Student: The target is the small subunit of exodeoxyribonuclease 7 from Actinomycetes, possibly just one domain of it: MSEEDGKQKPTYEQARTRLEEIVTRLESGGAPLAESMKLWEAGEKLAAYCQQFLDSAKEKIEASKQTES

The starting design is a nanobody of 123 residues: EVQLVESGGGLVKPGGSLRLSCAASGFTLSLATSAWFRQAPGKEREFVSAIGVTGSTYYADSVKGRFTISRDNAKNSLYLQMNSLRAEDTAVYYCAAEVFDLDDDEIWLQNVWGQGTLVTVSS

Backbone model:
Amino acid sequence: MSEEDGKQKPTYEQARTRLEEIVTRLESGGAPLAESMKLWEAGEKLAAYCQQFLDSAKEKIEASKQTES
Amino acid sequence: EVQLVESGGGLVKPGGSLRLSCAASGFTLSLATSAWFRQAPGKEREFVSAIGVTGSTYYADSVKGRFTISRDNAKNSLYLQMNSLRAEDTAVYYCAAEVFDLDDDEIWLQNVWGQGTLVTVSS
Repeated sequence: MSEEDGKQKPTYEQARTRLEEIVTRLESGGAPLAESMKLWEAGEKLAAYCQQFLDSAKEKIEASKQTES
Repeated sequence: EVQLVESGGGLVKPGGSLRLSCAASGFTLSLATSAWFRQAPGKEREFVSAIGVTGSTYYADSVKGRFTISRDNAKNSLYLQMNSLRAEDTAVYYCAAEVFDLDDDEIWLQNVWGQGTLVTVSS
């Protein structure tokens, strides 16, 4: 496996935008079953990633509350 | 491994037409934002056209009305139909895609570029 220059962790906004596009494509209908399964699988993974981002932000907010005087 | 390979470049007279092709392998093109860029000698690479996951298309002002981007999901390929070509369209044309690598437990974002295909518009 070669190392991939130019790979980076997606920002929340990048992942959310792609997720929204995938959902829009699925909701429009007409995709063949194989394409729909790929879209659904990609959407599931991106949704989980976005959730992890939101959970991390929630932890930072809770930590800030603990440091208030 | 993810890859984009352009083809269809060549020499064409002003006013002529040419169709560029870009074959994707290692990822599903319809799940990516795909685009054409070009770079003329001595100039910066510039945006030409893009097509999104939803099928929405975008064009640089300089090519609007003359170029048409399309995607064939069954062939996993991107196309650029170039009409009414002008001398200033002479450039190396690059296919590019913004790809979410979802194969691992980790999610990565990768920009994939082809090696380019030369279009020369000359008498």

How does it sit on the target?

Tutor: The structures and binding changes here are all computed predictions, not observations. Numbering runs sequentially along each chain, without an antibody scheme. The binder's CDR1 meets target Arg18, Lys38 and Leu39, and CDR2 lies against the helix bearing Glu21. CDR3 spans the target's loop from Lys7 to Pro10 and helical residues including Arg18, Leu46 and Tyr49.

Student: Binder Gln110, in CDR3, rests against target Lys7. Does Gln110→Asn strengthen or weaken the complex?

Tutor: It is predicted to do neither, so the starting design stays. The shorter amide still reaches Lys7. Elsewhere, binder Asn111 and Trp113 gain contacts with the target's N-terminal loop, while binder Thr28 loses its hydrogen bond to target Lys38.

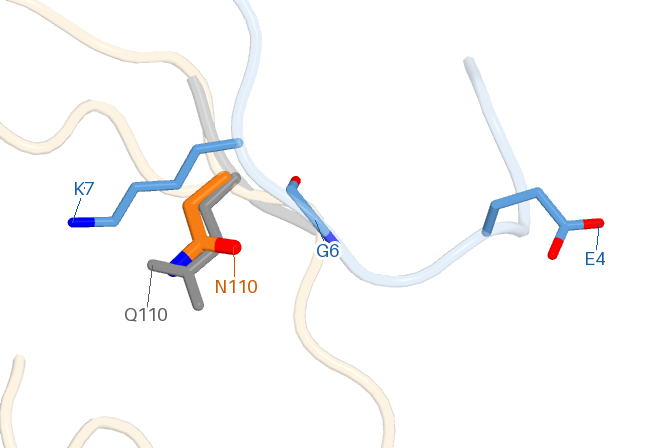
Gln110→Asn with target Glu4, Gly6 and Lys7, showing the old side chain in gray, the new in orange and the target's residues in blue. Each close-up shows one of several predicted models, with close polar atoms joined by dashes; the text follows the consensus of the predictions, so the two can differ.

Student: Phe100 in CDR3 nestles among target Pro10, Gln14, Ala15, Arg18 and Leu46. Is it correct to say that Phe100→Asp outperforms the starting design?

Tutor: No, it is predicted to underperform by a wide margin, and no reliable pose emerges. A small, charged side chain probably cannot replace a ring in this largely nonpolar pocket.

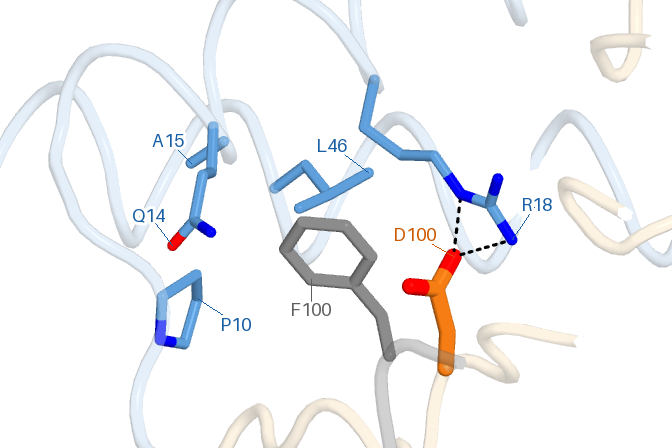
Phe100→Asp with target Pro10, Gln14, Ala15, Arg18 and Leu46.

Student: Binder Ser30 grazes target Glu35, while Glu98 and Asp101 form salt bridges with target Arg18 and Lys7. How does Ser30→Phe + Glu98→Gly + Asp101→Gly look for binding?

Tutor: Poor; predicted binding deteriorates, and the pose is uncertain. Removing both acids and loosening CDR3 with glycines could explain it, but no single mutation can be blamed.

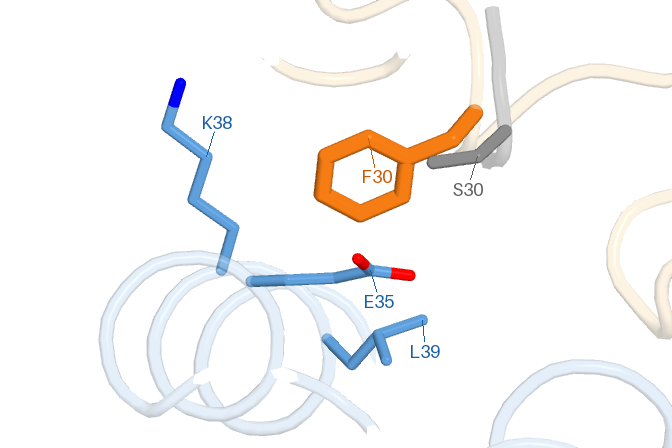
Ser30→Phe with target Glu35, Lys38 and Leu39.

Student: Ile107 in CDR3 touches target Pro10, Lys45, Leu46 and Tyr49, with a backbone hydrogen bond to Lys9. Explain briefly how Ile107→Asp changes binding.

Tutor: It erodes predicted binding and leaves no dependable pose. Burying a carboxylate against proline, leucine and an aromatic ring is probably costly.

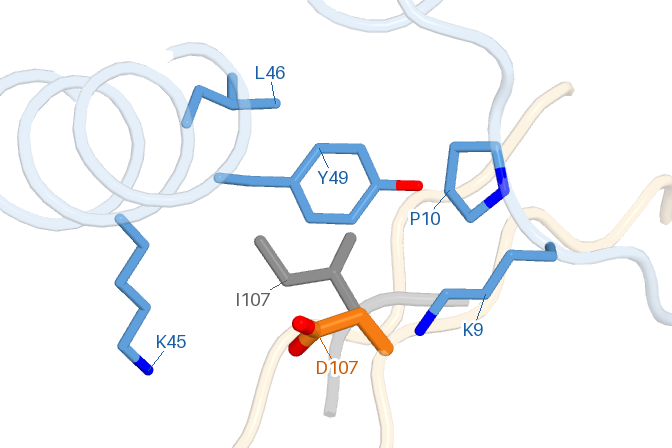
Ile107→Asp with target Lys9, Pro10, Lys45, Leu46 and Tyr49.

Student: Back at the binder's ring between target Pro10 and Leu46, is Phe100→Val predicted to be the better binder?

Tutor: No, it is predicted worse, with the placement unresolved. Valine is nonpolar, but likely too short to fill the pocket.

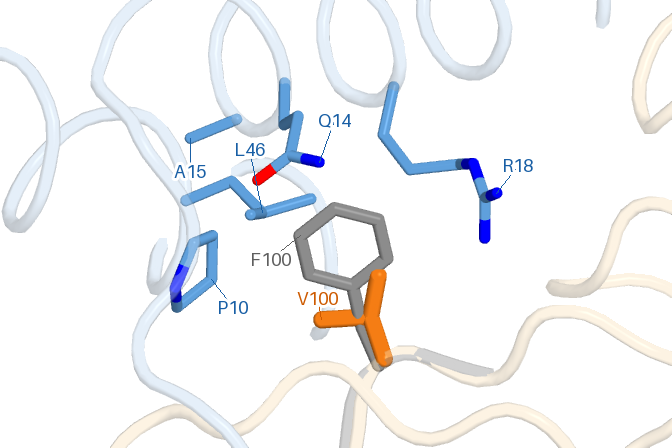
Phe100→Val with target Pro10, Gln14, Ala15, Arg18 and Leu46.

Student: In that same pocket, does Phe100→His strengthen or weaken the complex?

Tutor: It weakens the modelled complex, again without a trustworthy pose. Histidine offers a ring, but a smaller, more polar one. Together, these substitutions suggest that the pocket needs both bulk and hydrophobicity.

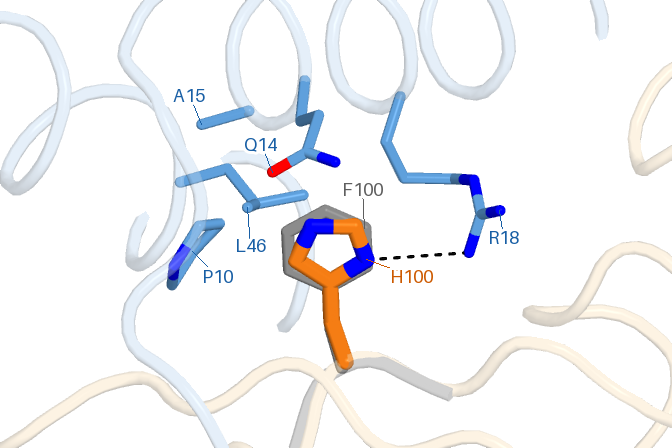
Phe100→His with target Pro10, Gln14, Ala15, Arg18 and Leu46.

Student: Binder Ile107 lies against the target patch around Pro10 and Tyr49. Does Ile107→Thr outperform the starting design?

Tutor: No, predicted performance is on par, so it is not kept. Threonine retains the backbone bond to target Lys9 and touches Pro10 and Tyr49, though not Lys45 or Leu46. Being branched and uncharged, it may mimic isoleucine where aspartate cannot.

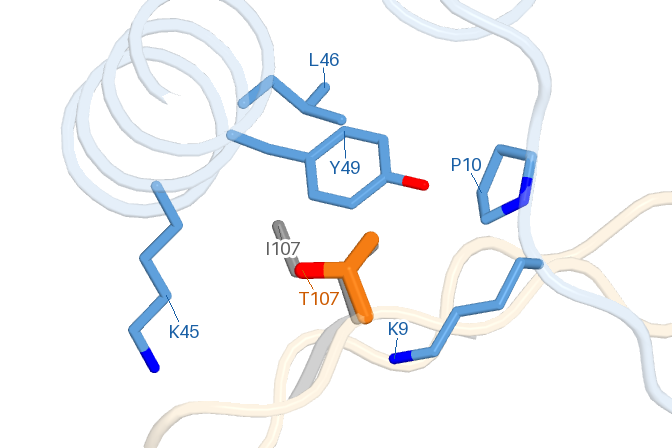
Ile107→Thr with target Lys9, Pro10, Lys45, Leu46 and Tyr49.

Student: Ala32 in CDR1 only brushes target Arg18. How does Ala32→Asp look?

Tutor: Unremarkable, with predicted binding unchanged, so alanine stays. Asp32 forms a salt bridge with Arg18, while binder Thr28 loses its bond to target Lys38. Arg18 already pairs with binder Glu98, so another acid may add little.

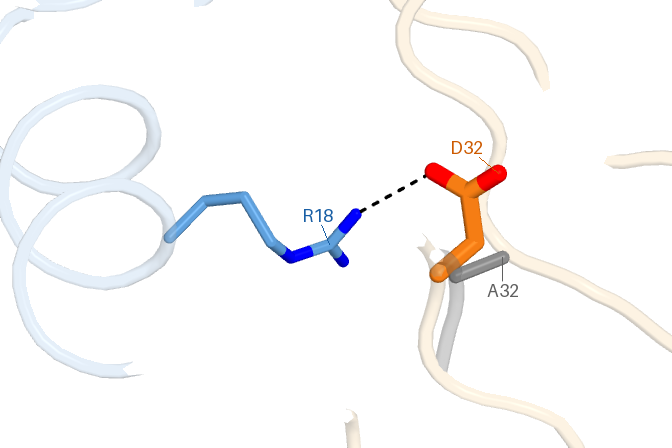
Ala32→Asp with target Arg18.

Student: Gly52 in CDR2 makes no lasting contact with the target. How does Gly52→Lys change binding?

Tutor: It boosts predicted binding, making this the best design so far. Lys52 forms a salt bridge with target Glu21. Having a side chain that reaches toward this helix probably helps, though that does not show it must be charged.

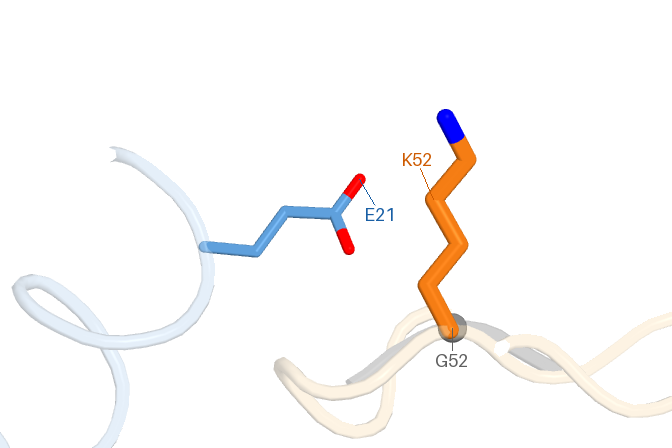
Gly52→Lys with target Glu21.

Student: Leu102 in CDR3 touches target Ala42 and Lys45, with a backbone hydrogen bond to the latter. With Lys52 in place, is Leu102→Phe predicted to bind better?

Tutor: No, it is predicted comparable, and leucine stays. The ring extends to target Leu46, but the backbone bond disappears, perhaps an even trade.

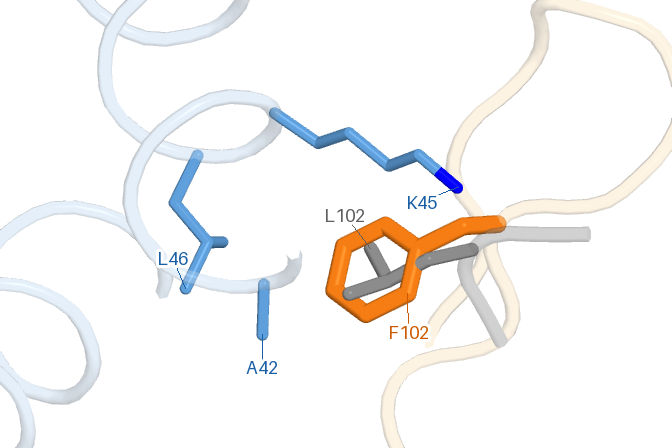
Leu102→Phe with target Ala42, Lys45 and Leu46.

Student: Binder Glu98 holds target Arg18 through a salt bridge and a backbone hydrogen bond. Does Glu98→Asn strengthen or weaken the complex?

Tutor: It weakens it in the prediction. Asparagine keeps the backbone bond, but an ordinary hydrogen bond replaces the salt bridge, and binder Thr33 and Val53 lose hold of Arg18. The negative charge probably helps position that arginine for its other partners.

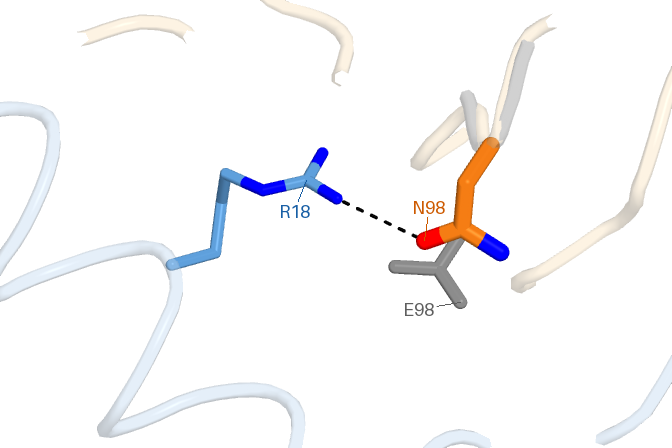
Glu98→Asn with target Arg18.

Student: Binder Lys52 pairs with target Glu21, Leu102 meets target Ala42 and Lys45, and Gln110 touches target Lys7. Does Lys52→Tyr + Leu102→Phe + Gln110→Asn outperform the best design so far?

Tutor: Yes, it is predicted to, and all three carry forward. Tyr52 only skims Glu21, Phe102 adds target Leu46, and Asn110 stays on Lys7. Binder Thr33, Phe37 and Glu98 also gain contact with target Met1. The mutations at 102 and 110 were each neutral separately, and Tyr52 is untested alone, so the credit goes to the combination. The salt bridge at 52 appears dispensable here.

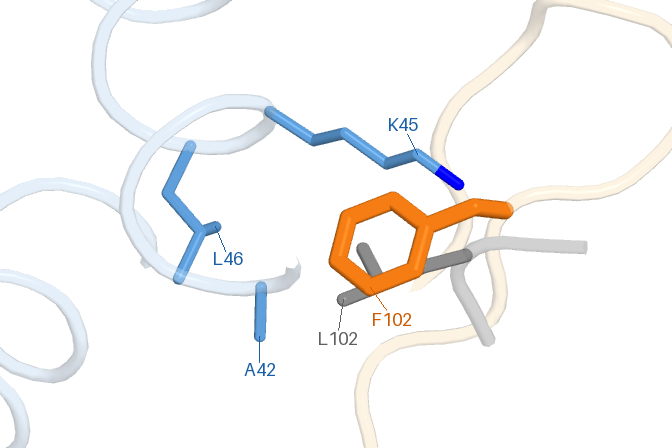
Leu102→Phe with target Ala42, Lys45 and Leu46.

Student: Binder Asn110 now sits against target Lys7. How does Asn110→Tyr look?

Tutor: Very poor; predicted binding falls sharply and the pose shifts. Tyr110 hardly reaches target Lys7 or Arg18, and binder Leu31 and Thr33 lose their hydrogen bonds to Arg18, despite new contacts elsewhere. A site that accepts glutamine or asparagine may lack room for a large ring.

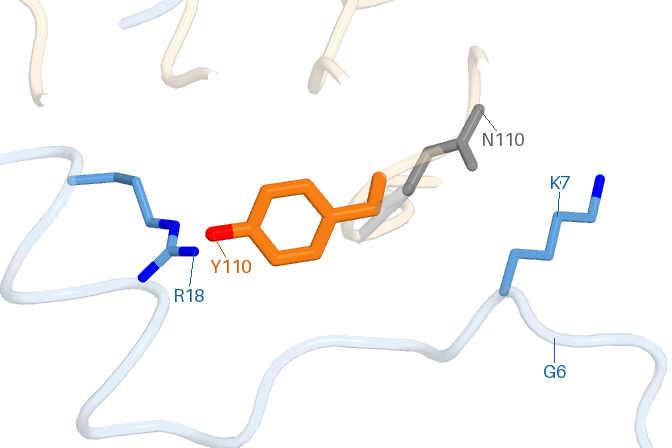
Asn110→Tyr with target Gly6, Lys7 and Arg18.

Student: In CDR3, Glu106 forms a salt bridge with target Lys9, Ile107 touches target Pro10, Leu46 and Tyr49, and Asn111 meets target Ser2 and Gly6. How does Glu106→Gln + Ile107→Phe + Asn111→Tyr change binding?

Tutor: It erodes predicted binding severely. Gln106 loses the salt bridge, Phe107 adds target Lys45, and Tyr111 keeps only the backbone bond to Gly6. Contacts with target Met1 vanish too. A looser grip on the N-terminal loop may be responsible, but the mutations' effects cannot be separated.

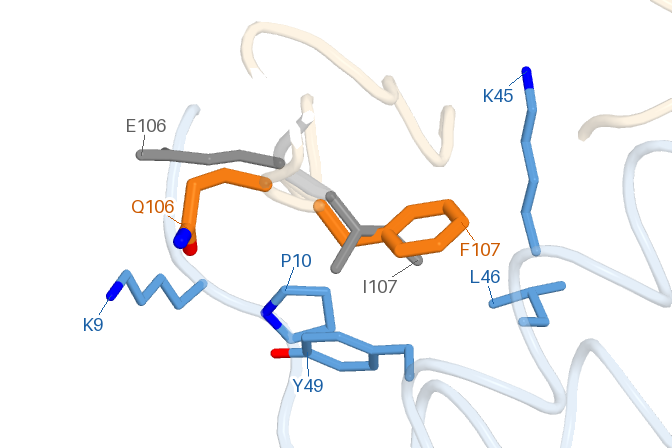
Ile107→Phe and Glu106→Gln with target Lys9, Pro10, Lys45, Leu46 and Tyr49.

Student: Thr28 in CDR1 hydrogen-bonds to target Lys38. Is Thr28→Ser predicted to be the better binder?

Tutor: Yes, it is predicted better and becomes the best design so far. Ser28 scarcely touches Lys38, but binder Ser30 and Asn73 now meet target Glu35, and Leu31 reaches target Ala42. Some packing against target Met1, Arg18 and Leu46 is lost. Dropping the methyl may let CDR1 settle differently, though the contacts give no clear explanation.

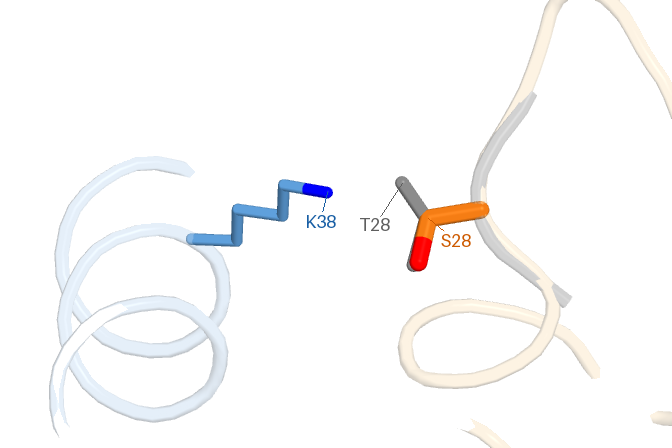
Thr28→Ser with target Lys38.

Student: Binder Ser34 has no stable target contact, Val53 lies on target Glu21 and Ile22, and Asn110 on target Lys7. Does Ser34→Gly + Val53→Pro + Asn110→Tyr strengthen or weaken the complex?

Tutor: It greatly weakens the modelled complex, leaving no credible pose. Tyr110 was already damaging alone and might suffice, although glycine and proline could also disturb the backbone.

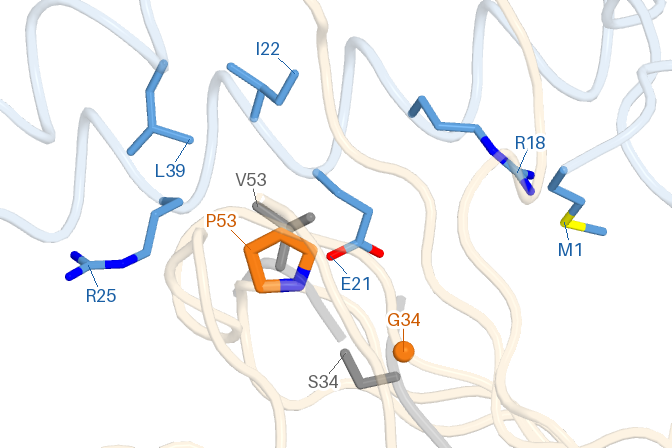
Val53→Pro and Ser34→Gly with target Met1, Arg18, Glu21, Ile22, Arg25 and Leu39.

Student: Ala97, at the base of CDR3, lightly touches target Met1. Does Ala97→Trp outperform the best design so far?

Tutor: No, it is predicted to fall far short. Trp97 finds no consistent partner on the target. Binder Arg45, Asn111 and Trp113 lose contacts with target Ser2 and Glu3, and binder Arg71 comes near the like-charged target Arg25. The bulky ring may distort the surface that receives the N-terminus.

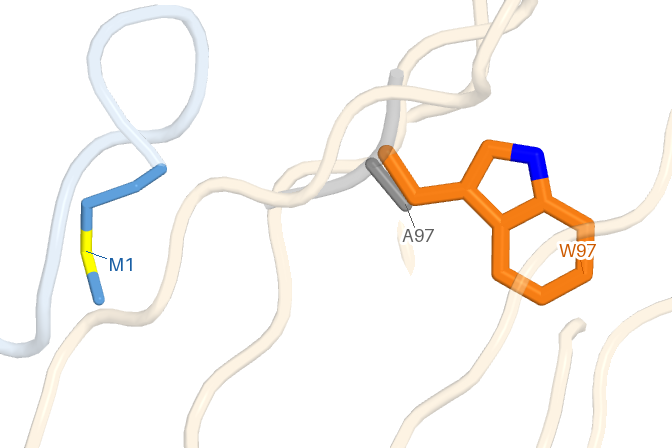
Ala97→Trp with target Met1.

Student: Binder Glu98 now touches target Met1 as well as pairing with Arg18. How does Glu98→Leu look?

Tutor: Very poor; predicted binding deteriorates steeply. Leucine keeps only the backbone bond to Arg18, and the same contacts with target Ser2 and Glu3 are lost. As with asparagine, the missing charge is the likely cause.

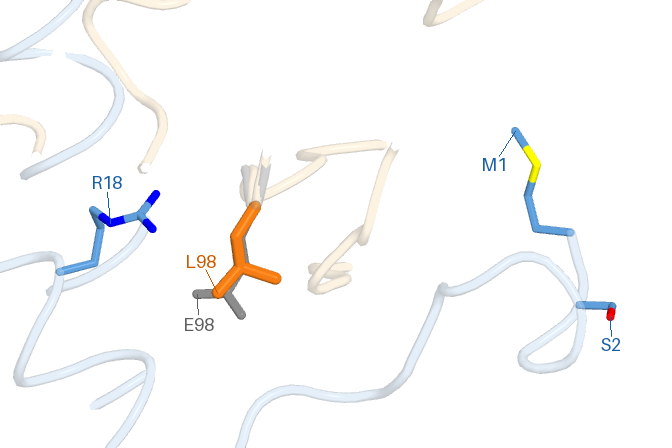
Glu98→Leu with target Met1, Ser2 and Arg18.

Student: Which design is best overall?

Tutor: The one carrying Thr28→Ser + Gly52→Tyr + Leu102→Phe + Gln110→Asn. Its interface is modelled with confidence, and it is predicted to bind far better than the start: EVQLVESGGGLVKPGGSLRLSCAASGFSLSLATSAWFRQAPGKEREFVSAIYVTGSTYYADSVKGRFTISRDNAKNSLYLQMNSLRAEDTAVYYCAAEVFDFDDDEIWLNNVWGQGTLVTVSS

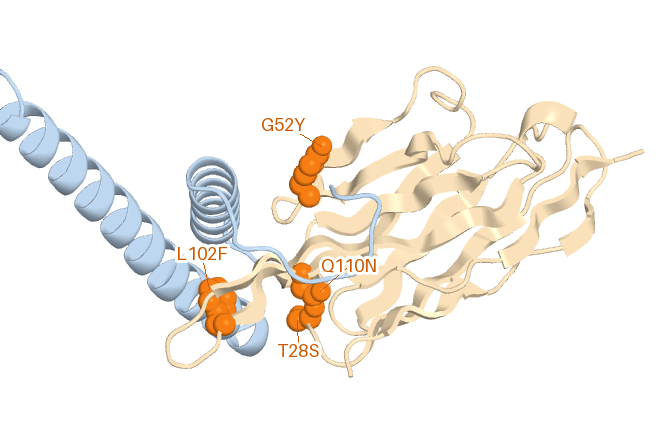
The whole final complex, with the target pale blue, the binder pale orange and the side chains that differ from the start as orange spheres.

Student: What does this target want from a binder?

Tutor: The predictions favor an acid at binder position 98 to pair with target Arg18, and a large nonpolar ring at 100 for the pocket beside it. At 107 they favor an uncharged, branched side chain against target Pro10 and Tyr49, and at 110 an amide beside target Lys7. The best design also keeps Asp101 and Glu106 facing target Lys7 and Lys9, though neither is tested alone.

Around that core, they favor serine at 28, and either lysine at 52 or tyrosine there together with Phe102 and Asn110. They argue against neutralizing 98, shrinking 100 or making it polar, putting aspartate at 107, and placing bulky rings at 97 or 110, beside the target's N-terminal loop.